Client: What is the target, and which sequences do we start from?

Consultant: It is AlpA, a phage transcriptional regulator from Ralstonia solanacearum; the sequence may cover only one domain. The binder is a nanobody, and both chains are numbered sequentially from their first residue, not by an antibody scheme.

Client: Here are the two sequences.

Target: MADRTVVTMLKRPEVAKRSARGQSTIHADIARGLFVRPVKVGAKSSAWPDFEVDAIINARIAGKTDDEIRVLVAKLEAARAKAA

Starting binder: QVQLVESGGGLVQAGGSLRLSCAASGFTSGIISMWWYRQAPGKEREWVAAIFYGGGFTWYADSVKGRFTISRDNAKNTVYLQMNSLKPEDTAVYYCNVIERDSDGQYYSYWGQGTQVTVSA

Predicted complex (target, then binder):
Amino acid sequence: MADRTVVTMLKRPEVAKRSARGQSTIHADIARGLFVRPVKVGAKSSAWPDFEVDAIINARIAGKTDDEIRVLVAKLEAARAKAA
Amino acid sequence: QVQLVESGGGLVQAGGSLRLSCAASGFTSGIISMWWYRQAPGKEREWVAAIFYGGGFTWYADSVKGRFTISRDNAKNTVYLQMNSLKPEDTAVYYCNVIERDSDGQYYSYWGQGTQVTVSA
Repeated sequence: MADRTVVTMLKRPEVAKRSARGQSTIHADIARGLFVRPVKVGAKSSAWPDFEVDAIINARIAGKTDDEIRVLVAKLEAARAKAA
Repeated sequence: QVQLVESGGGLVQAGGSLRLSCAASGFTSGIISMWWYRQAPGKEREWVAAIFYGGGFTWYADSVKGRFTISRDNAKNTVYLQMNSLKPEDTAVYYCNVIERDSDGQYYSYWGQGTQVTVSA
């Protein structure tokens, strides 16, 4: 029997805290393909799935290049929709 | 009812191989990714490998890259972790984690109960 939880959806301040980066840097990283775009969770609300944020942070800790991180980011966003 | 069943753990000598399985059943929505984590005694749980169902992408922690291979059998809704060249440092309980996204866009996380891997010198 599997334990189920709702995935923690992170707001920008929590993402900044986990990554030890300023909140304005997150916007810049998104524009450069180095961070995933948030998912809309309400009319004026967006947030990030925690497992995607952690994957990107772990890649940076492991010393992955920007090009490697761009590939990871693209794949994380693509995985949000199951392929036919 | 959703079930995740990990299997394939055990005791193996250093340099040996094991194949872990995570069989998923009872999902009514789309599984979007499956992840393997491990936790050694006294340590935090760490990510090991992931397989993303969209695009067929796999990704590995540096500590296991080149030794472990994650793969998927769609017909059995099962994910495997082939672990080669095992080291005592790989000793841990290995957990399967499944990410589901329902038709309303809500994300759910499911954890199995874990399977013990012990690598002896």

Client: Where does the binder sit?

Consultant: On the target's N-terminal stretch, from Met1 through the strand Thr5 to Val7, and on nearby helices that include Phe51, Ala55, Leu72, Lys75 and Arg80. The surface is largely greasy, with positive charges around it. All of this is modelled: every effect on binding I describe comes from a computed interface score, not from an experiment.

Client: Step one combines Gly30Ser, Phe52Leu and Tyr107Phe. Would they be a gain or a loss for binding to the target?

Consultant: A gain, by prediction, so all three enter the baseline. In CDR3, the binder's Phe107 keeps the backbone pairing with the target's Val7 and its contacts with Met9, Pro49 and Phe51, and adds Val39. Losing a hydroxyl may suit that greasy pocket. In CDR1, Ser30 now reaches Lys82 and the backbone of Ala83, while Leu52 in CDR2 keeps Lys75 and Leu76 but gives up Ala79. The mutations came together, so none earns the credit alone.

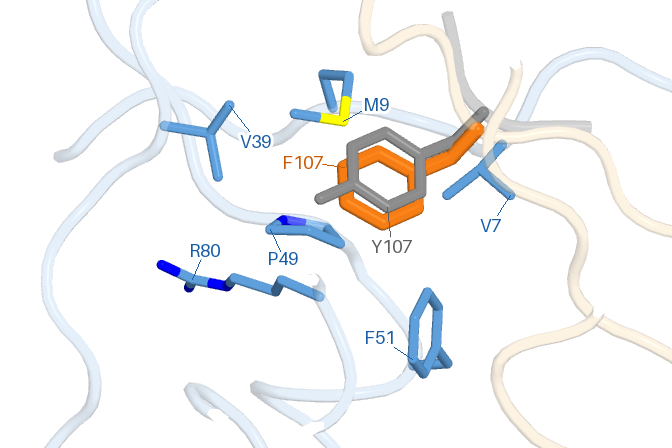
Tyr107Phe in the binder, with the old side chain in gray, the new one in orange and the target's Val7, Met9, Val39, Pro49, Phe51 and Arg80 in blue. Here and below, any dashes link polar atoms that lie close in one sampled model; a bond that most other predictions lack is treated as absent in the text.

Client: Next is Ile32Leu in CDR1. Should this variant bind the target worse than the baseline?

Consultant: Yes, worse, according to the model, so Ile32 stays. In the baseline it rests against the target's Ala79. Leu32 makes only faint contact with Ala79 and Phe51. The two side chains are equally greasy, so the difference is probably one of shape.

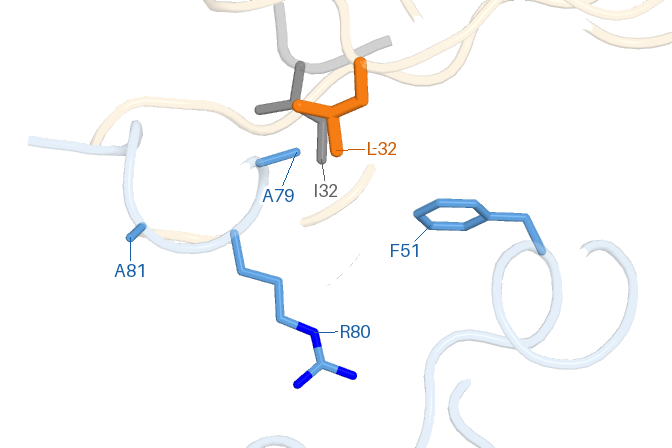
Ile32Leu in the binder, near the target's Phe51, Ala79, Arg80 and Ala81.

Client: Is Trp59Phe, in CDR2, harmful or helpful?

Consultant: Helpful, the prediction says, and it joins the baseline. Trp59 touches the target's Ala55, Ala59 and Leu72; Phe59 keeps only Leu72, yet the binder's Leu52 regains Ala79. A smaller ring perhaps lets its neighbours settle better, though the contacts alone don't prove it.

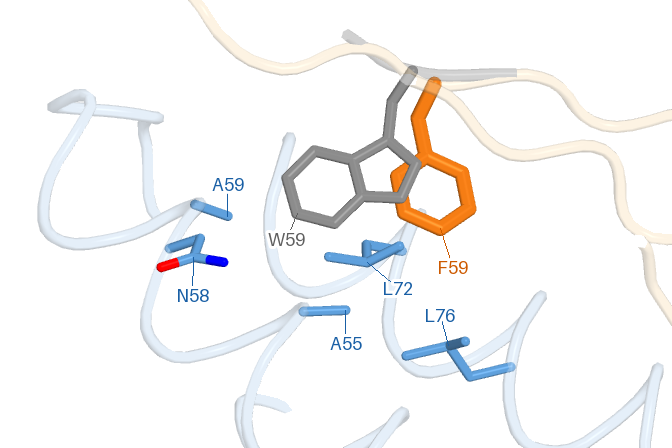
Trp59Phe in the binder, near the target's Ala55, Asn58, Ala59, Leu72 and Leu76.

Client: Would Arg101Tyr, in CDR3, be a gain or a loss?

Consultant: A loss, and a large one as modelled; Arg101 stays. Its side chain hydrogen-bonds to the backbone of the target's Arg80. Tyr101 lies against Arg80 without that bond, which is the likeliest cost. The binder's Ser30 and Phe107 also lose their contacts with Lys82 and Met9.

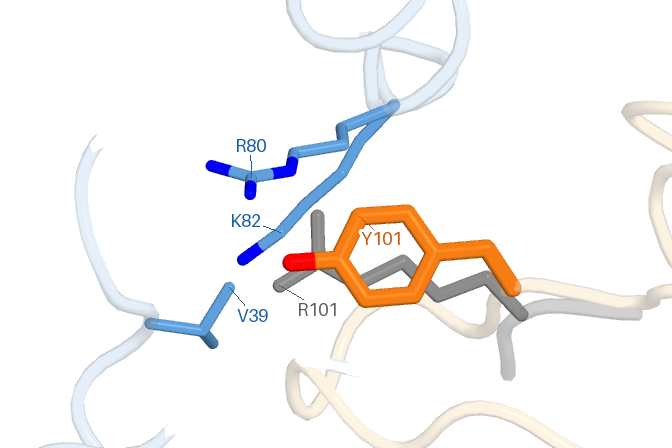
Arg101Tyr in the binder, near the target's Val39, Arg80 and Lys82.

Client: We have to decide which designs to keep. Should the Ser109Leu variant bind worse than the baseline?

Consultant: No, it is predicted to bind better, so Leu109 is carried forward. Residue 109, in CDR3, pairs backbone to backbone with the target's Thr5 either way. Serine's side chain adds little, whereas leucine covers Thr5 and Val7, a sensible greasy match. Nearby, the binder's Glu100 gains a salt bridge with Arg4, and Tyr110 gains contacts with Asp3 and Arg4. In exchange, Tyr108 loses a hydrogen bond to Arg4, and Trp111 its backbone pairing with Asp3.

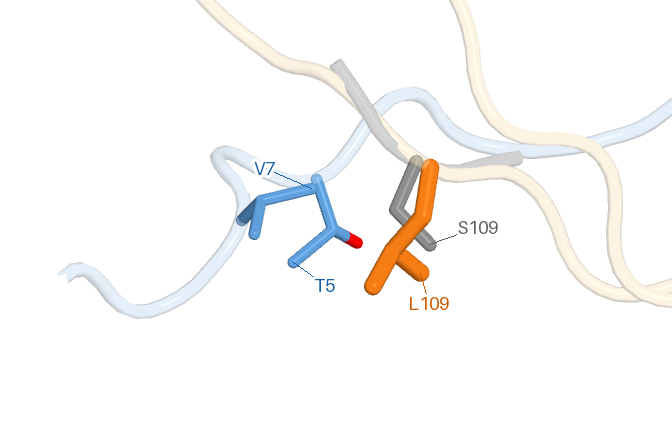
Ser109Leu in the binder, near the target's Thr5 and Val7.

Client: Now a triple: Gly54Asp in CDR2 with Ile99Tyr and Leu109Tyr in CDR3. Harmful or helpful?

Consultant: Harmful, and severely so in the prediction; the baseline is unchanged. The listed contacts don't explain it. Asp54 forms a salt bridge with the target's Lys75, Tyr99 touches Val7 as well as Phe51, and Tyr109 keeps the contacts Leu109 had. Nor can we tell from this step which mutation does the damage.

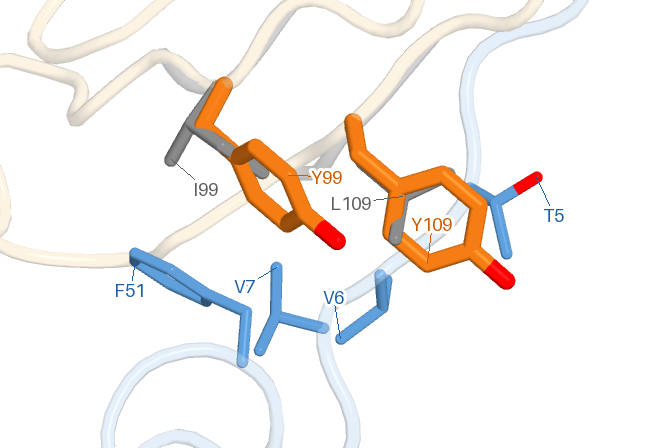
Leu109Tyr and Ile99Tyr in the binder, near the target's Thr5, Val6, Val7 and Phe51.

Client: Then take Ile99Tyr alone. Gain or loss?

Consultant: A large predicted loss, so Ile99 stays. It normally sits against the target's Phe51. With Tyr99 the model cannot place the binder reliably, so there are no new contacts to read. Tyrosine is bulkier and more polar, and may simply not suit this spot.

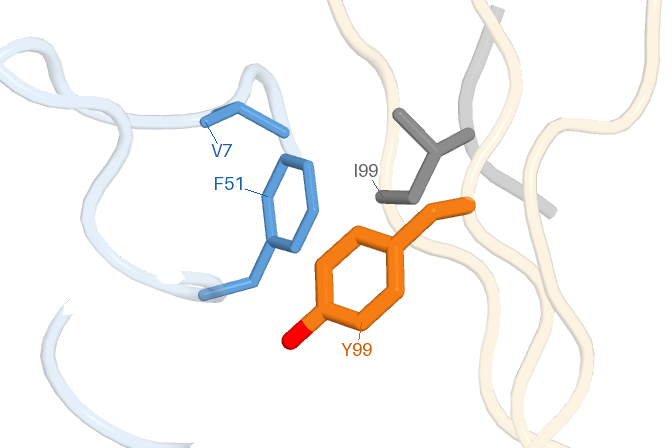
Ile99Tyr in the binder, near the target's Val7 and Phe51.

Client: Should Arg101Ile bind worse than the baseline?

Consultant: Yes, far worse by the computed score, and Arg101 remains. Ile101 touches the target's Arg80 and Lys82 but, like tyrosine before it, cannot replace arginine's hydrogen bond to the Arg80 backbone. The binder's Glu100 also loses its salt bridge with Arg4, and Tyr110 its contact with Asp3.

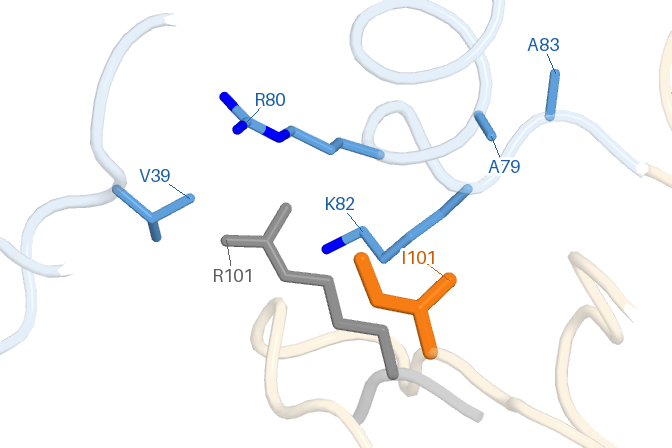
Arg101Ile in the binder, near the target's Val39, Ala79, Arg80, Lys82 and Ala83.

Client: And Gly54Asp by itself, harmful or helpful?

Consultant: Harmful, again by a wide predicted margin, so Gly54 stays. Glycine has no steady contact here, and Asp54 does find a salt bridge, this time with the target's Lys82. But Glu100 loses its salt bridge with Arg4, Leu109 its grip on Thr5, and Tyr110 its contact with Asp3. Those losses may outweigh one new charge pair.

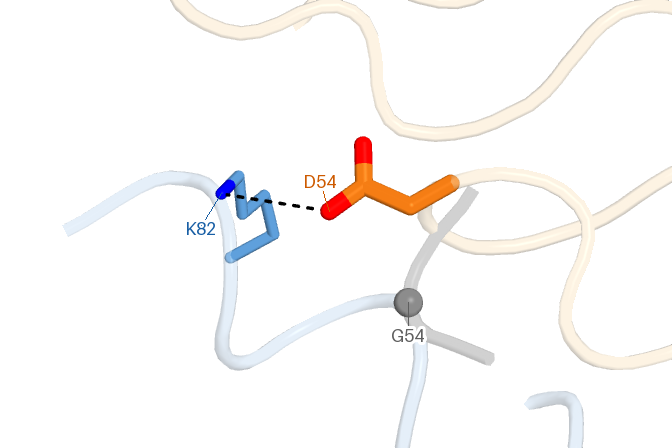
Gly54Asp, with the old binder laid onto the new pose, near the target's Lys82.

Client: Would Tyr108Met, in CDR3, be a gain or a loss?

Consultant: A loss, the model suggests, and Tyr108 is kept. Tyr108 covers the target's Arg4 and Val6. Met108 holds both and adds Thr5, so local contact isn't what is missing. It does give up an aromatic ring beside a positive charge, a pairing that is often favourable. The Glu100 salt bridge with Arg4 goes too.

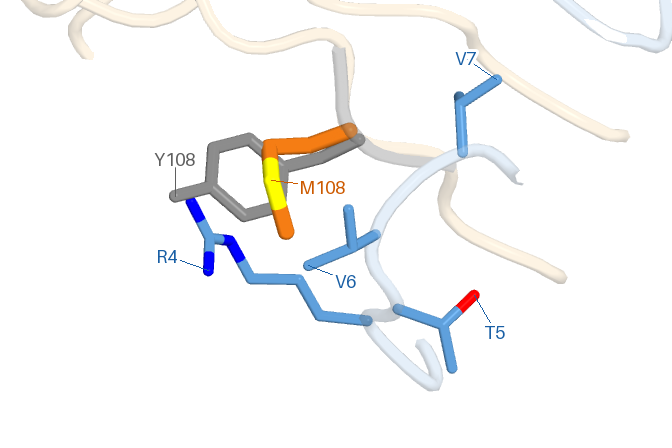
Tyr108Met in the binder, near the target's Arg4, Thr5, Val6 and Val7.

Client: Back in CDR1, should the Ser30Tyr variant bind worse than the baseline?

Consultant: No, about the same, as far as the prediction can tell, so the baseline keeps Ser30. By now that serine only grazes the target's Ala83. Tyr30 lies on Ala81 and Lys82, but the extra contact brings no clear benefit, perhaps because this is the edge of the site.

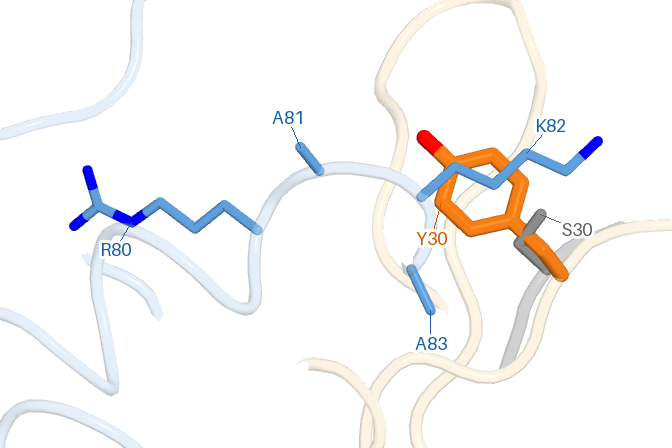
Ser30Tyr in the binder, near the target's Arg80, Ala81, Lys82 and Ala83.

Client: Is Ser29Asn, next door, harmful or helpful?

Consultant: Neither, on the computed evidence, and Ser29 stays. Both side chains are small and polar, and both make only a slight contact with the target's Arg4, which fits the flat result.

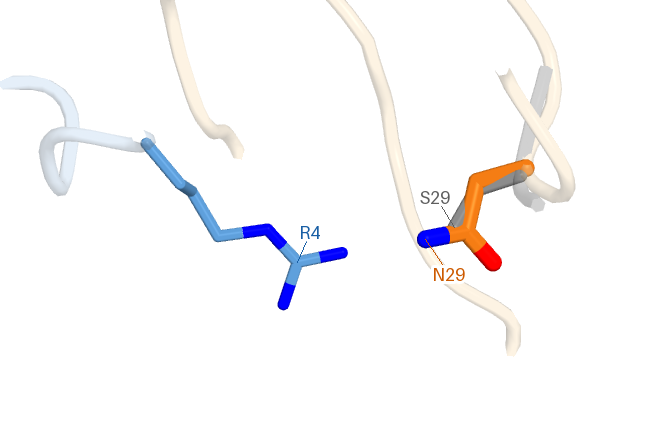
Ser29Asn in the binder, near the target's Arg4.

Client: Phe59Trp would restore the original residue in CDR2. Gain or loss?

Consultant: A loss, predicted to be large, so Phe59 stays. Trp59 touches the target's Ala55 and Leu72 just as Phe59 does. What changes is farther off: the binder's Phe107 loses Met9 and Val39. That agrees with the earlier step at this position, where the smaller ring also came out ahead.

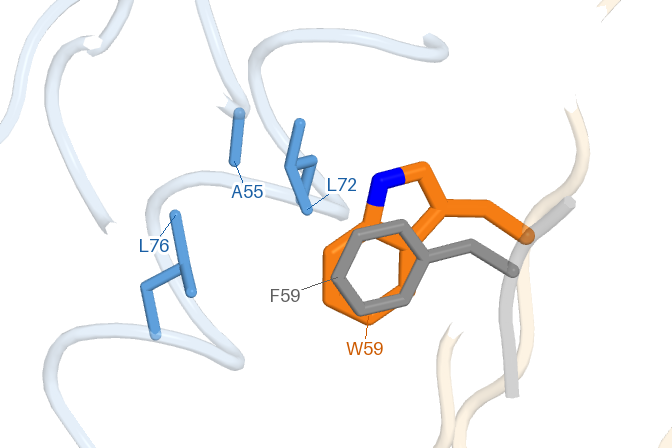
Phe59Trp in the binder, near the target's Ala55, Leu72 and Leu76.

Client: Should Ser29Gly bind worse than the baseline?

Consultant: Yes, worse in the model, and Ser29 remains. Gly29 has no side chain to touch the target's Arg4. Glu100 and Tyr110 also lose their contacts with Arg4 and Asp3. Glycine's extra flexibility may loosen the loop, but that is a guess.

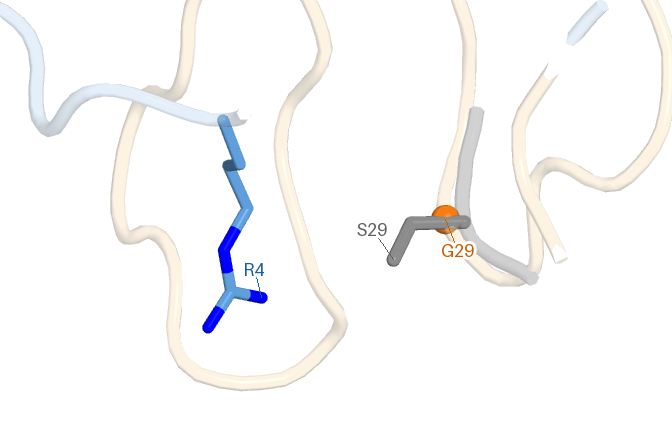
Ser29Gly in the binder, near the target's Arg4.

Client: Another triple, all in CDR3: Phe107Tyr, Tyr108Leu and Tyr110Arg. Harmful or helpful?

Consultant: Harmful, by a large predicted margin, so the baseline holds. The binder no longer has a dependable modelled position, so its contacts can't be compared. One plausible factor is that Tyr110, which touches Ala2, Asp3 and Arg4 on the target, becomes an arginine facing Arg4, and like charges repel. The shares of the three mutations remain unknown.

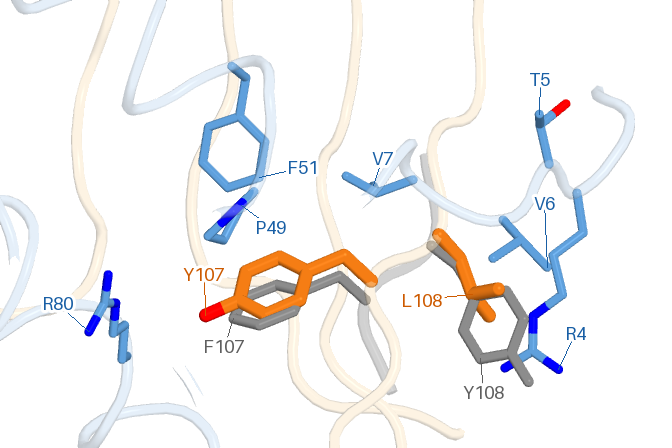
Phe107Tyr and Tyr108Leu, with the variant laid onto the earlier design's pose, near the target's Arg4, Thr5, Val6, Val7, Pro49, Phe51 and Arg80.

Client: Would Gly54Asp, Arg101Ile and Leu109Tyr together be a gain or a loss?

Consultant: A large loss, as predicted, and none is adopted. Asp54 pairs with the target's Lys75 and Tyr109 bonds to Asp50, but Ile101 again lacks the bond to the Arg80 backbone. Gly54Asp and Arg101Ile each did badly alone, so the result is unsurprising; Leu109Tyr's own effect stays unresolved.

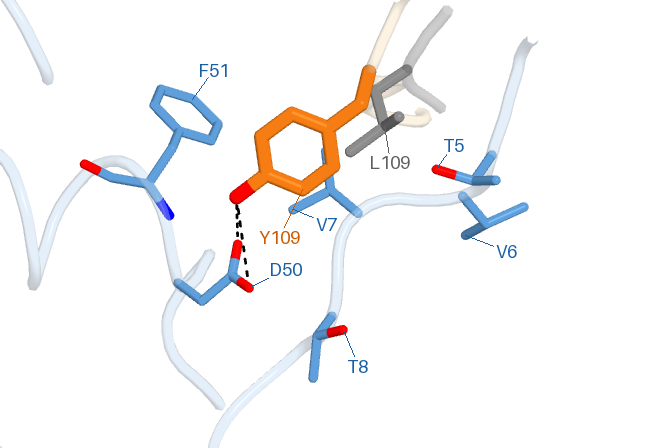
Leu109Tyr in the binder, near the target's Thr5, Val6, Val7, Thr8, Asp50 and Phe51.

Client: And Ser30Leu, Glu100Gln and Leu109Ile: should that variant bind worse than the baseline?

Consultant: Yes, far worse by prediction, so the baseline stands. The model again finds no trustworthy placement. Gln100 has no charge, so it cannot form Glu100's salt bridge with the target's Arg4, which may contribute, but nothing here separates the three.

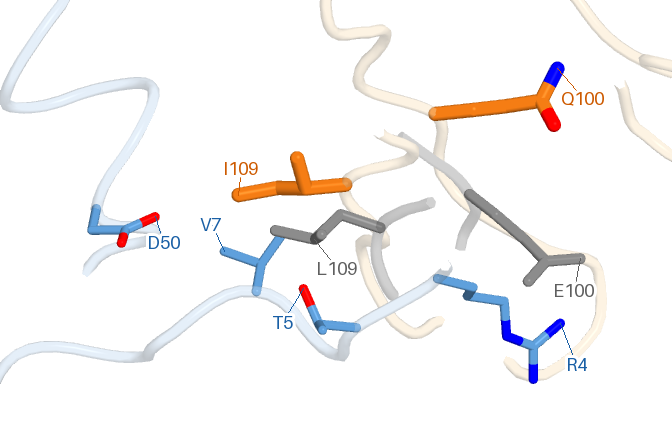
Leu109Ile and Glu100Gln in the binder, near the target's Arg4, Thr5, Val7 and Asp50.

Client: So which design comes out best overall?

Consultant: The baseline after Ser109Leu, which carries Gly30Ser, Phe52Leu, Trp59Phe, Tyr107Phe and Ser109Leu. It is predicted to bind far better than the starting binder.

Final binder: QVQLVESGGGLVQAGGSLRLSCAASGFTSSIISMWWYRQAPGKEREWVAAILYGGGFTFYADSVKGRFTISRDNAKNTVYLQMNSLKPEDTAVYYCNVIERDSDGQFYLYWGQGTQVTVSA

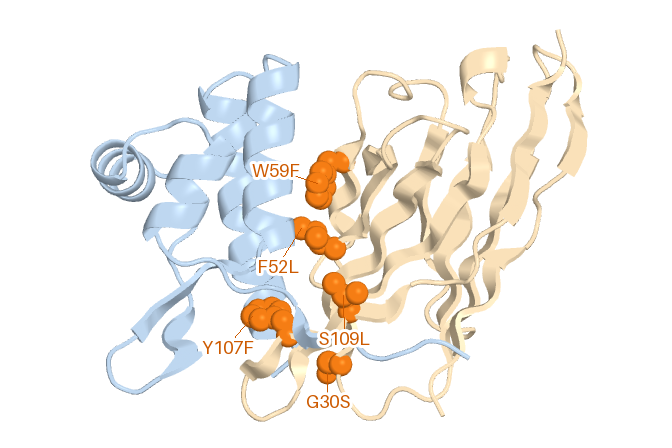
The whole final complex, with the target in pale blue, the binder in pale orange and the side chains that differ from the start as orange spheres.

Client: What does this target want from a binder?

Consultant: The predictions favor a greasy CDR3 edge along the target's Thr5 to Val7 strand: leucine over serine at 109, and an aromatic at 107, where phenylalanine looks good but was never tested alone. Isoleucine suits 99, against Phe51, and tyrosine does not. Position 101 needs arginine to bond with the Arg80 backbone; neither tyrosine nor isoleucine substitutes. Near Arg4, keep Tyr108 rather than methionine, and probably an acid at 100 and tyrosine at 110, though those two were changed only in combinations. Toward the helices, phenylalanine beats tryptophan at 59, and isoleucine beats leucine at 32. Trp35 and Phe57 also cover greasy helix surface, but were never varied. Avoid aspartate at 54, despite the lysines nearby, and glycine at 29. Position 30 tolerates serine or tyrosine, so there is little to win there.